Engineer: The target is the ribonuclease P protein component from Bacteria candidate phyla.

Target sequence: MLKKVNRLTSKFEFNITRKYGIKHVGSFVTVYSLKPTNYIGSVKVGVVVSNRVYPKAAKRNYFKRVLRENIRNAIKEIDENKVKNLWIVVQARQEIIGRTYEEISADIIKILQKIFIAN

Starting minibinder: SARSDVRELKRLFANGDADEDAIEDLMMRILEDLERSGKASQSHLRYIAELLAEIMVAYFEGNEDALRKALKELERAV

Backbone model:
């Protein structure tokens, strides 16, 4: 059973993270990060895949699942404590099309390390 | 104005059964009003967004002390 506390689940959470969070542009993803005041907890993660990347909704939903797994593994790779207490939104860029899991993972890891240094 | 929006937000919380969509819409309006004022830097807007995120978490977790404190700081900061 999935727990609500580990996902960005509301339109508001997504919107303020994307609009007011710190933006980090990678090769294949853009990552926005927001640190809610006095928030103590595991990272909350949201994923955005636009119709410019995949026009069909079923394909977008499938790719969102794949991207969430990639992000989860990337977070474990760098140490979950480096990104705790944050809300992040990972938005796929058009350049992600046709990239391997490993190429995407390397891009995400590089950005997560930058977020850690900036915090 | 952002200050009147914050007073309205406080009234919603005082009613005790405020609709989540109404709370979220009003929180976005606070930020939009601050942006339109032209007086808030991007770092100030981010600070307000971070406070609103704390308020939302505190409200839905039932942490009344955190909610009260965060609302007081929001009122001061806008």
């Amino acid at each position: 059973m999935l727990k609500k506390v580990n996902r960005l689940t509301s339109k508001f959470e997504f919107n303020i993270t994307r609009k007011y969070g710190i933006k980090h542009v990678g090769s294949f993803v853009t990552v926005y990060s927001l640190k809610p005041t006095n928030y103590i907890g595991s990272v909350k993660v949201g994923v955005v895949v636009s119709n410019r990347v995949y026009p069909k909704a079923a394909k977008r939903n499938y790719f969102k699942r794949v991207l969430r797994e990639n992000i989860r593994n990337a977070i474990k790779e760098i140490d979950e404590n480096k990104v705790k207490n944050l809300w992040i939104v990972v938005q796929a860029r058009q350049e992600i099309i046709g990239r391997t899991y490993e190429e995407i993972s390397a891009d995400i890891i590089k950005i997560l390390q930058k977020i850690f240094i900036a915090n | 104005s952002a200050r009147s929006d914050v007073r309205e937000l406080k009234r919603l919380f005082a009613n005790g059964d405020a609709d989540e969509d109404a709370i979220e819409d009003l929180m976005m309006r606070i930020l939009e009003d601050l942006e339109r004022s032209g007086k808030a830097s991007q770092s100030h807007l981010r600070y307000i967004a971070e406070l609103l995120a704390e308020i939302m978490v505190a409200y839905f977790e039932g942490n009344e002390d955190a909610l009260r404190k965060a609302l007081k700081e929001l009122e001061r900061a806008v």

Analyst: Every structure and outcome here is computed, and none has been confirmed by experiment.

Engineer: Does Glu73→Met in the binder weaken or strengthen binding?

Analyst: Neither; predicted binding is steady. This helix 4 position makes no lasting target contact with either side chain, so the starting design stays.

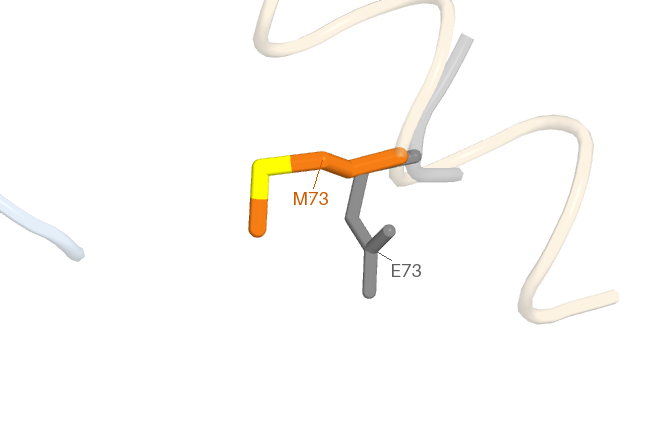
Glu73→Met, with no target residue close enough to draw; close-ups show old side chains gray, new ones orange and target residues blue. Only one of the repeated predictions is pictured each time, with dashes for its possible hydrogen bonds; some don't hold up in repeat predictions, and the text doesn't count them.

Engineer: Suppose someone swaps in Met28→Lys/Ala53→Gln/Glu54→Arg. Is that an upgrade?

Analyst: No, a large predicted downgrade, with no reliable placement of the binder. Originally, Met28 rests against the target's Phe12, Ala53 against its Pro36 and Trp87, and Glu54 hydrogen-bonds to its Asn38. Added charge or bulk may disrupt these contacts, but no single substitution can be blamed.

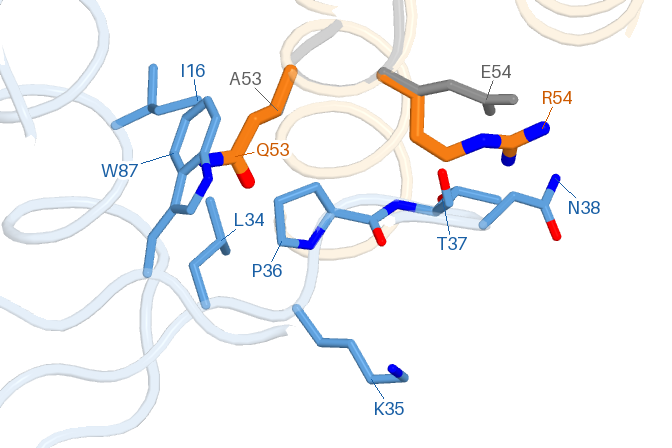
Ala53→Gln/Glu54→Arg, overlaid on the earlier pose, near target Pro36, Asn38 and Trp87.

Engineer: What's the likely effect of Glu35→Tyr/Ala49→His?

Analyst: Likely a large loss in binding, and the pose becomes uncertain. Both original residues touch the target's Tyr20, with Glu35 also hydrogen-bonding to it. The new rings may crowd that tyrosine.

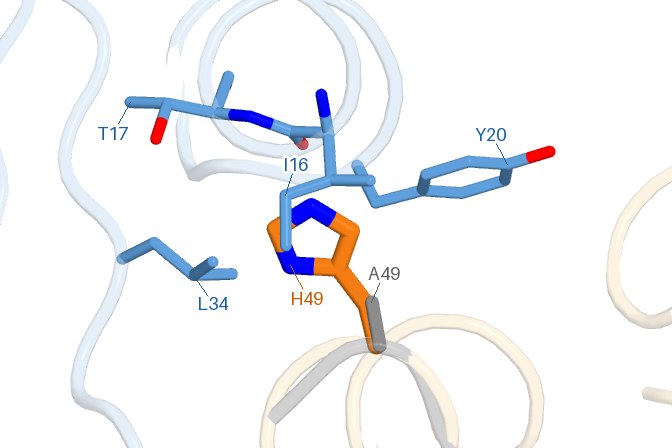
Ala49→His, overlaid on the earlier pose, near target Ile16 and Tyr20.

Engineer: Does Met27→Phe outperform the best design so far?

Analyst: No, it is predicted to underperform, and its docking is unclear. Met27 in helix 2 lies against the target's Phe12. A flexible methionine may mold around that ring better than a rigid phenylalanine can.

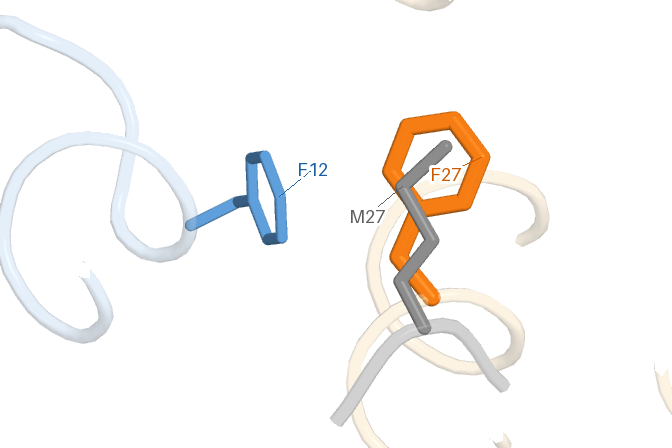
Met27→Phe beside target Phe12.

Engineer: What binding outcome is expected for Gly16→Pro/Glu50→Val?

Analyst: Likely much improved, making this the best design so far. The binder's loop position 16 has no steady target contact either way. Val50 keeps Glu50's contacts with the target's Leu34 and Pro36 but loses Lys35 and a backbone hydrogen bond with Thr37. The binder shifts: Leu31, Leu52 and Ala53 reach the target's Phe12, while several contacts with its Tyr20 disappear. Proline may stiffen the loop and valine may suit the nonpolar patch, but their contributions can't be separated.

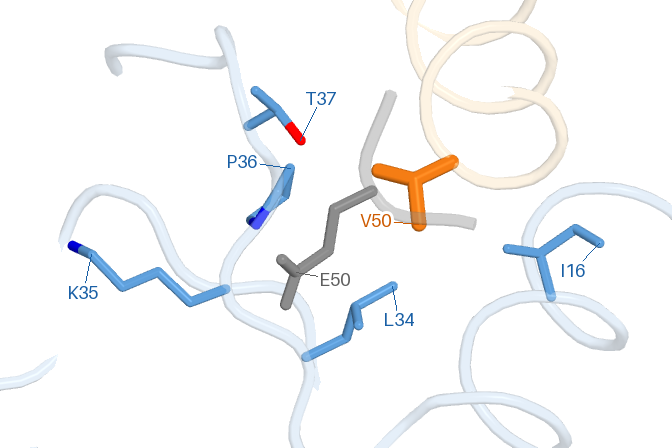
Glu50→Val near target Leu34, Lys35, Pro36 and Thr37.

Engineer: Does Glu24→Val bind less or more avidly than that design?

Analyst: Far less avidly, by prediction, with no dependable pose. Glu24 in helix 2 leans on the target's Phe12. Short, branched valine may reach the ring poorly, and it is also less favorable in a helix.

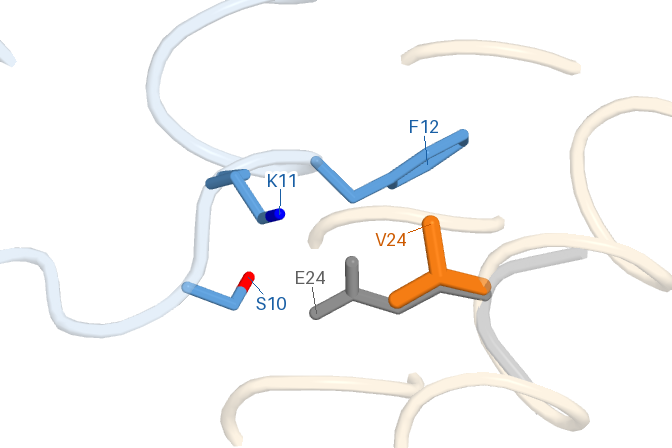
Glu24→Val, overlaid on the earlier pose, near target Ser10, Lys11 and Phe12.

Engineer: Does Glu54→Val/Glu61→Trp weaken or strengthen binding?

Analyst: It weakens predicted binding sharply and leaves the placement unresolved. In the best design so far, Glu54 hydrogen-bonds to the target's backbone from Thr37 through Tyr39 and to the Asn38 side chain. Glu61 forms a salt bridge with the target's Lys44. Neither replacement can reproduce those bonds, which may explain the loss.

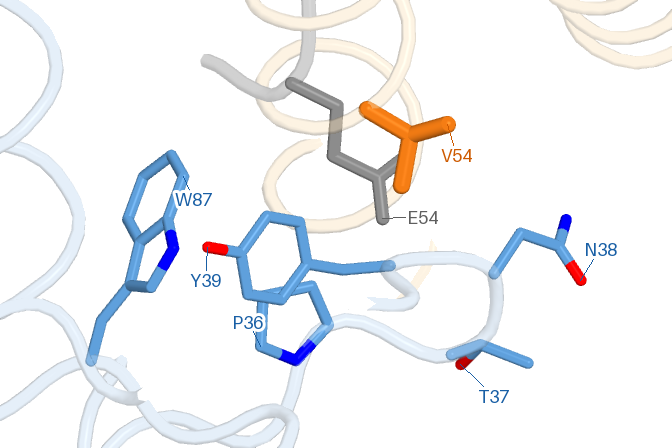
Glu54→Val near target Thr37, Asn38, Tyr39 and Trp87.

Engineer: Would Val57→Arg/Glu61→Tyr be an upgrade?

Analyst: No, a steep predicted downgrade, without a trustworthy pose. Val57 in helix 3 nestles among the target's Glu13, Tyr39, Lys44 and Trp87, where arginine may be too large. Tyr61 also gives up the charge that pairs with Lys44, so either could be responsible.

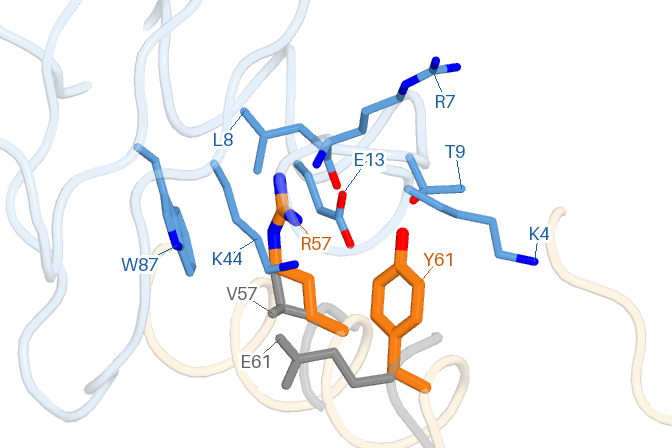
Val57→Arg/Glu61→Tyr, overlaid on the earlier pose, near target Glu13, Lys44 and Trp87.

Engineer: What's the likely effect of Ala70→Asn?

Analyst: Likely a gain in binding, and it is carried forward. Ala70 in helix 4 has no steady target contact, whereas Asn70 grazes the target's Asn38. An amide plausibly suits that polar loop, though so faint a contact hardly explains the gain.

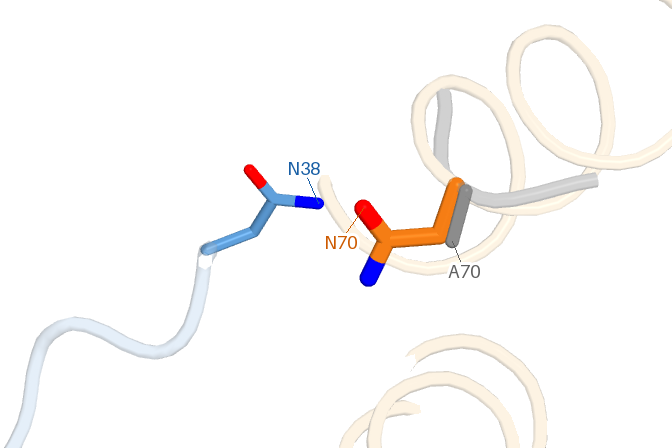
Ala70→Asn beside target Asn38.

Engineer: Does Arg46→Lys/Glu54→Lys/Glu73→Arg outperform the best design so far?

Analyst: No, it is predicted to fall far short, with uncertain docking. Arg46 hydrogen-bonds to the backbone of the target's Tyr20, Glu54 grips its Thr37–Tyr39 loop, and Glu73 now hydrogen-bonds to its Asn38. Reversing both negative charges beside that loop may hurt, though Lys46 could contribute.

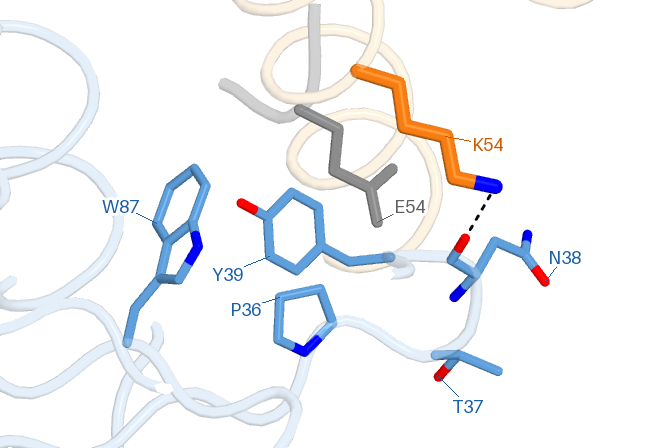
Glu54→Lys near target Thr37, Asn38 and Tyr39.

Engineer: What outcome is expected for Val50→Glu/Met56→Lys?

Analyst: Binding is likely much impaired, and no convincing pose emerges. Val50 touches the target's Pro36, and Met56 its Glu13. Lysine might be expected to pair with that glutamate, so the old contacts alone don't explain the loss.

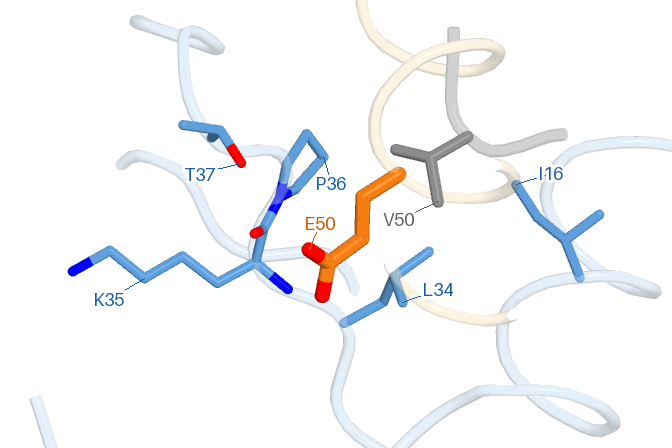
Val50→Glu near target Leu34, Lys35, Pro36 and Thr37.

Engineer: Does Val50→Glu/Glu54→Gly/Met56→Lys bind less or more avidly than the best design so far?

Analyst: More avidly, by prediction, and all three substitutions are kept. Glu50 lies along the target's Leu34 and Lys35, hydrogen-bonding to Lys35's backbone and to Thr37. Lys56 forms a salt bridge with the target's Glu13, hydrogen-bonds to Ser10 and touches Phe12. Gly54 gives up the glutamate's bonds and only skims the loop. The pose shifts, moving Leu31 from the target's Phe12 to its Ile16 and Tyr20, and pairing Glu35 with its Lys19.

Only Gly54 distinguishes this from the previous variant, so it makes the difference in this combination. Removing the side chain may give Glu50 room at the loop, or relieve repulsion between the glutamates.

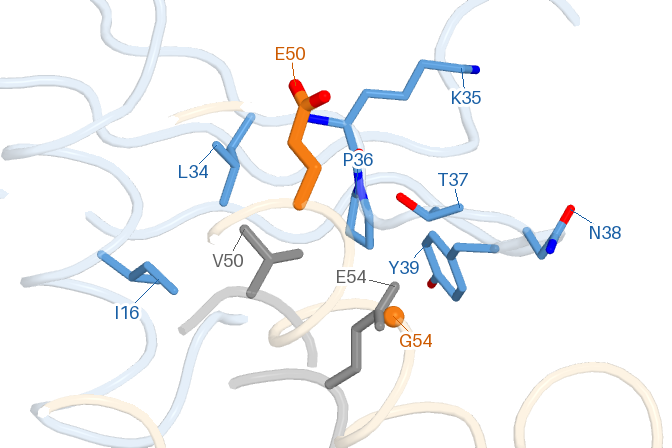
Val50→Glu/Glu54→Gly along target Leu34 through Tyr39.

Engineer: Does Glu24→Met/Asn70→His weaken or strengthen binding?

Analyst: Neither; the prediction holds steady, and the substitutions aren't kept. Met24 retains contact with the target's Phe12 but loses the hydrogen bond to Ser10. Asn70 now hydrogen-bonds to the target's Thr37 backbone and Asn38, whereas His70 simply rests against Asn38. New contacts, including Met28 with the target's Ile16, may compensate.

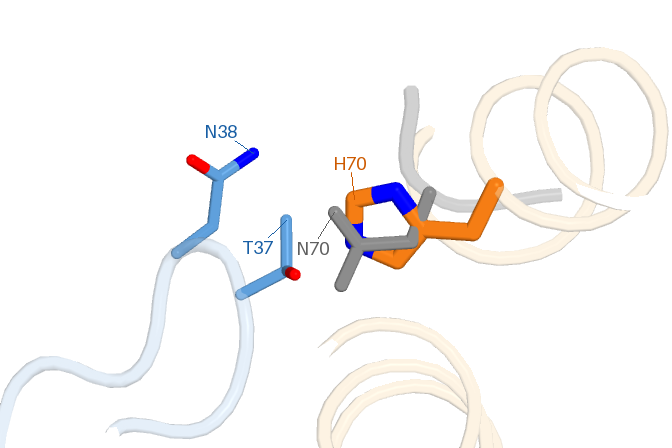
Asn70→His beside target Thr37 and Asn38.

Engineer: Would Glu24→His alone be an upgrade?

Analyst: No, more of a wash in the predictions, so Glu24 stays. Histidine also keeps the target's Phe12 and loses Ser10, suggesting that this hydrogen bond is dispensable. Reaching the ring may matter more, which would fit valine's poor result in the earlier design.

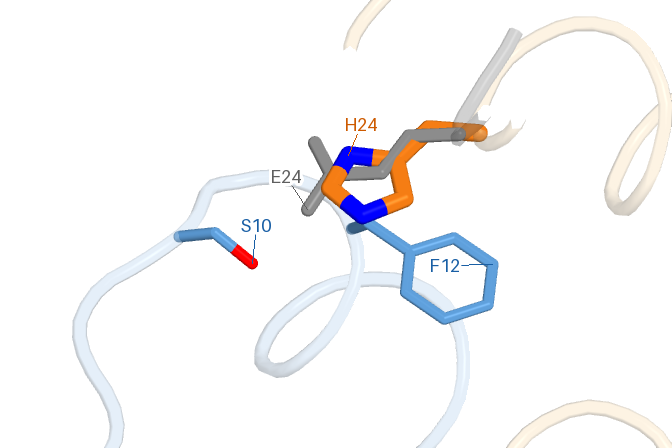
Glu24→His near target Ser10 and Phe12.

Engineer: What's the likely effect of Arg46→Val?

Analyst: Likely a loss in binding. Arg46 in helix 3 hydrogen-bonds to the backbone of the target's Tyr20 and lies against its Ile22. Valine touches Tyr20 but loses both interactions, so length and a hydrogen-bond donor appear useful here.

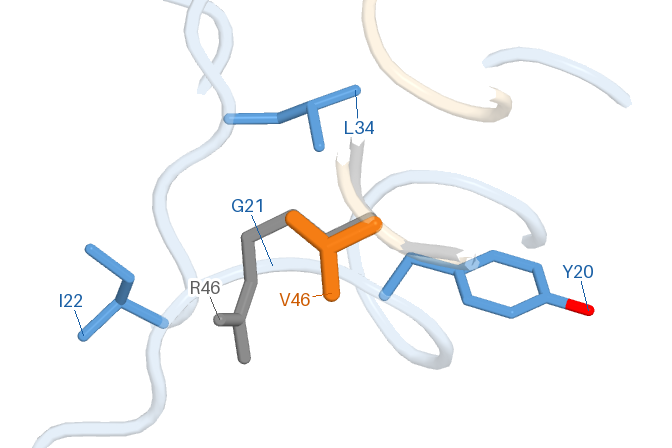
Arg46→Val near target Tyr20, Gly21 and Ile22.

Engineer: Does Leu51→Met/Ala53→Leu outperform the best design so far?

Analyst: No, it is predicted to do far worse, and its position is unsettled. Leu51 contacts the target's Thr37, while Ala53 fits against its Pro36 and Trp87. Both variants that enlarge Ala53 fare badly, hinting at a tight space, although neither changes it alone.

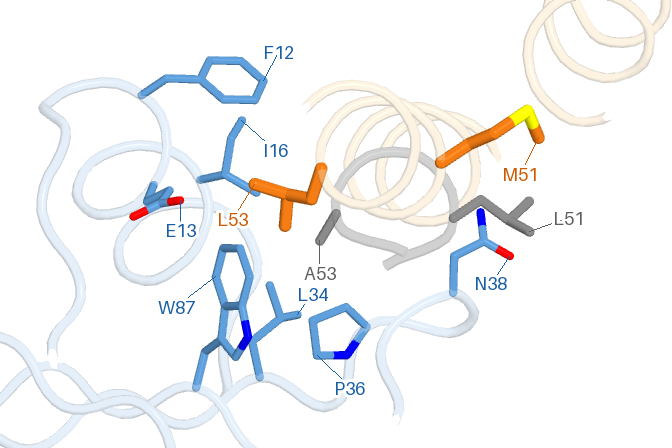
Leu51→Met/Ala53→Leu near target Leu34, Pro36 and Trp87.

Engineer: What outcome is expected for Glu24→Asp/Met27→Ala/Glu50→Asp?

Analyst: Binding is likely much impaired. Asp24 still reaches the target's Ser10 and Phe12, and Ala27 still touches Phe12, with less surface to offer. Asp50 loses its hydrogen bonds and only brushes the target's Leu34–Thr37 stretch. Elsewhere, Leu31 leaves the target's Ile16 and Arg46 leaves its Ile22. Shortening residue 50 is a plausible cause, but it isn't isolated.

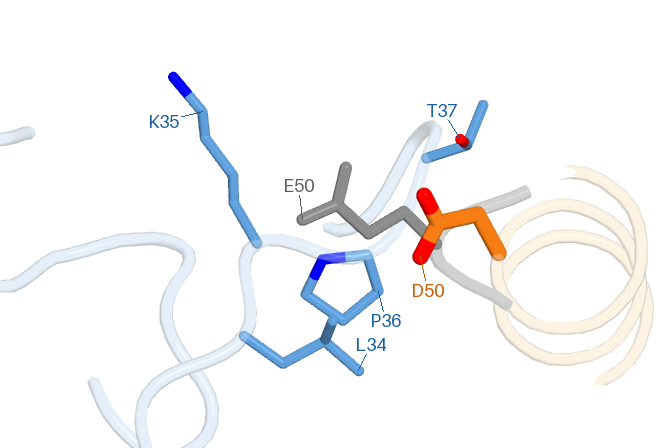
Glu50→Asp beside target Leu34, Lys35, Pro36 and Thr37.

Engineer: Does Glu35→Asp/Glu61→Asp bind less or more avidly than the best design so far?

Analyst: About equally avidly, by prediction, so neither is kept. Asp35 loses the salt bridge with the target's Lys19 and the hydrogen bond to its Tyr20, which suggests neither is essential. Residue 61 only grazes the target's Tyr39 in either form.

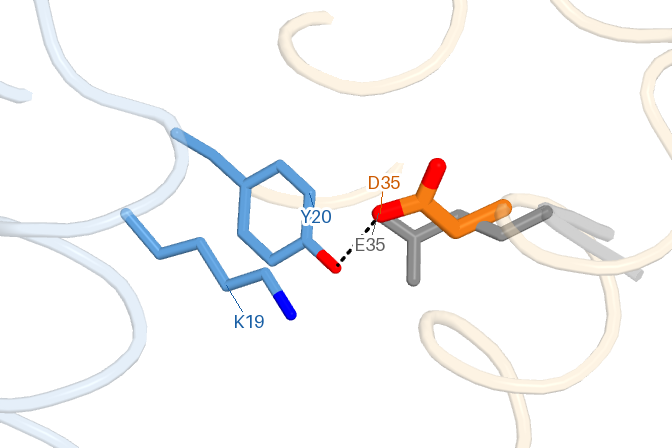
Glu35→Asp near target Lys19 and Tyr20.

Engineer: Which design is best overall?

Analyst: The one carrying Gly16→Pro/Glu54→Gly/Met56→Lys/Ala70→Asn, with position 50 back at its original glutamate. It is predicted to bind far better than the start, with a confidently modelled interface.

Final sequence: SARSDVRELKRLFANPDADEDAIEDLMMRILEDLERSGKASQSHLRYIAELLAGIKVAYFEGNEDALRKNLKELERAV

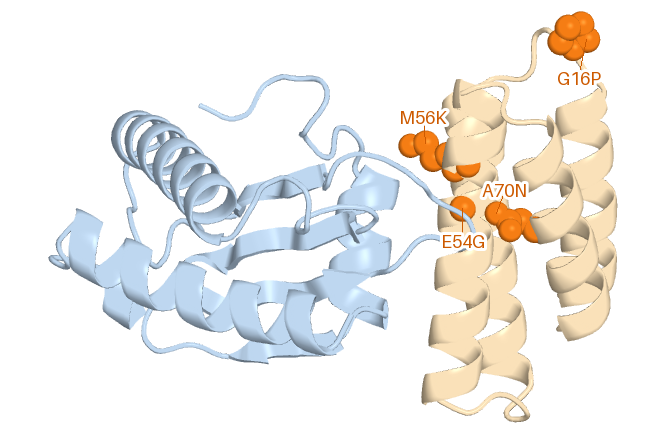
The final complex, target pale blue and binder pale orange, with side chains that differ from the start as orange spheres.

Engineer: What does this target want from a binder?

Analyst: The predictions favor covering the target's Phe12, Ile16 and Tyr20 with nonpolar side chains: the binder's Met27, Met28, Leu31, Leu45 and Ala49. Position 24 accepts glutamate, methionine or histidine against Phe12. Long, charged Arg46 and Lys56 supply hydrogen bonds, and Lys56 pairs with the target's Glu13.

Along the target's Leu34–Tyr39 stretch, they favor Glu50 together with Gly54, plus Leu51 and a polar residue such as Asn70. Small Ala53 and compact Val57 fit against the target's Trp87.

They argue against phenylalanine at binder position 27, valine at 24 or 46, and keeping Glu54 alongside Glu50 and Lys56. Extra bulk at 49, 53 or 57, positive charge at 54 and a shorter acid at 50 also look risky, though that evidence comes only from combined substitutions.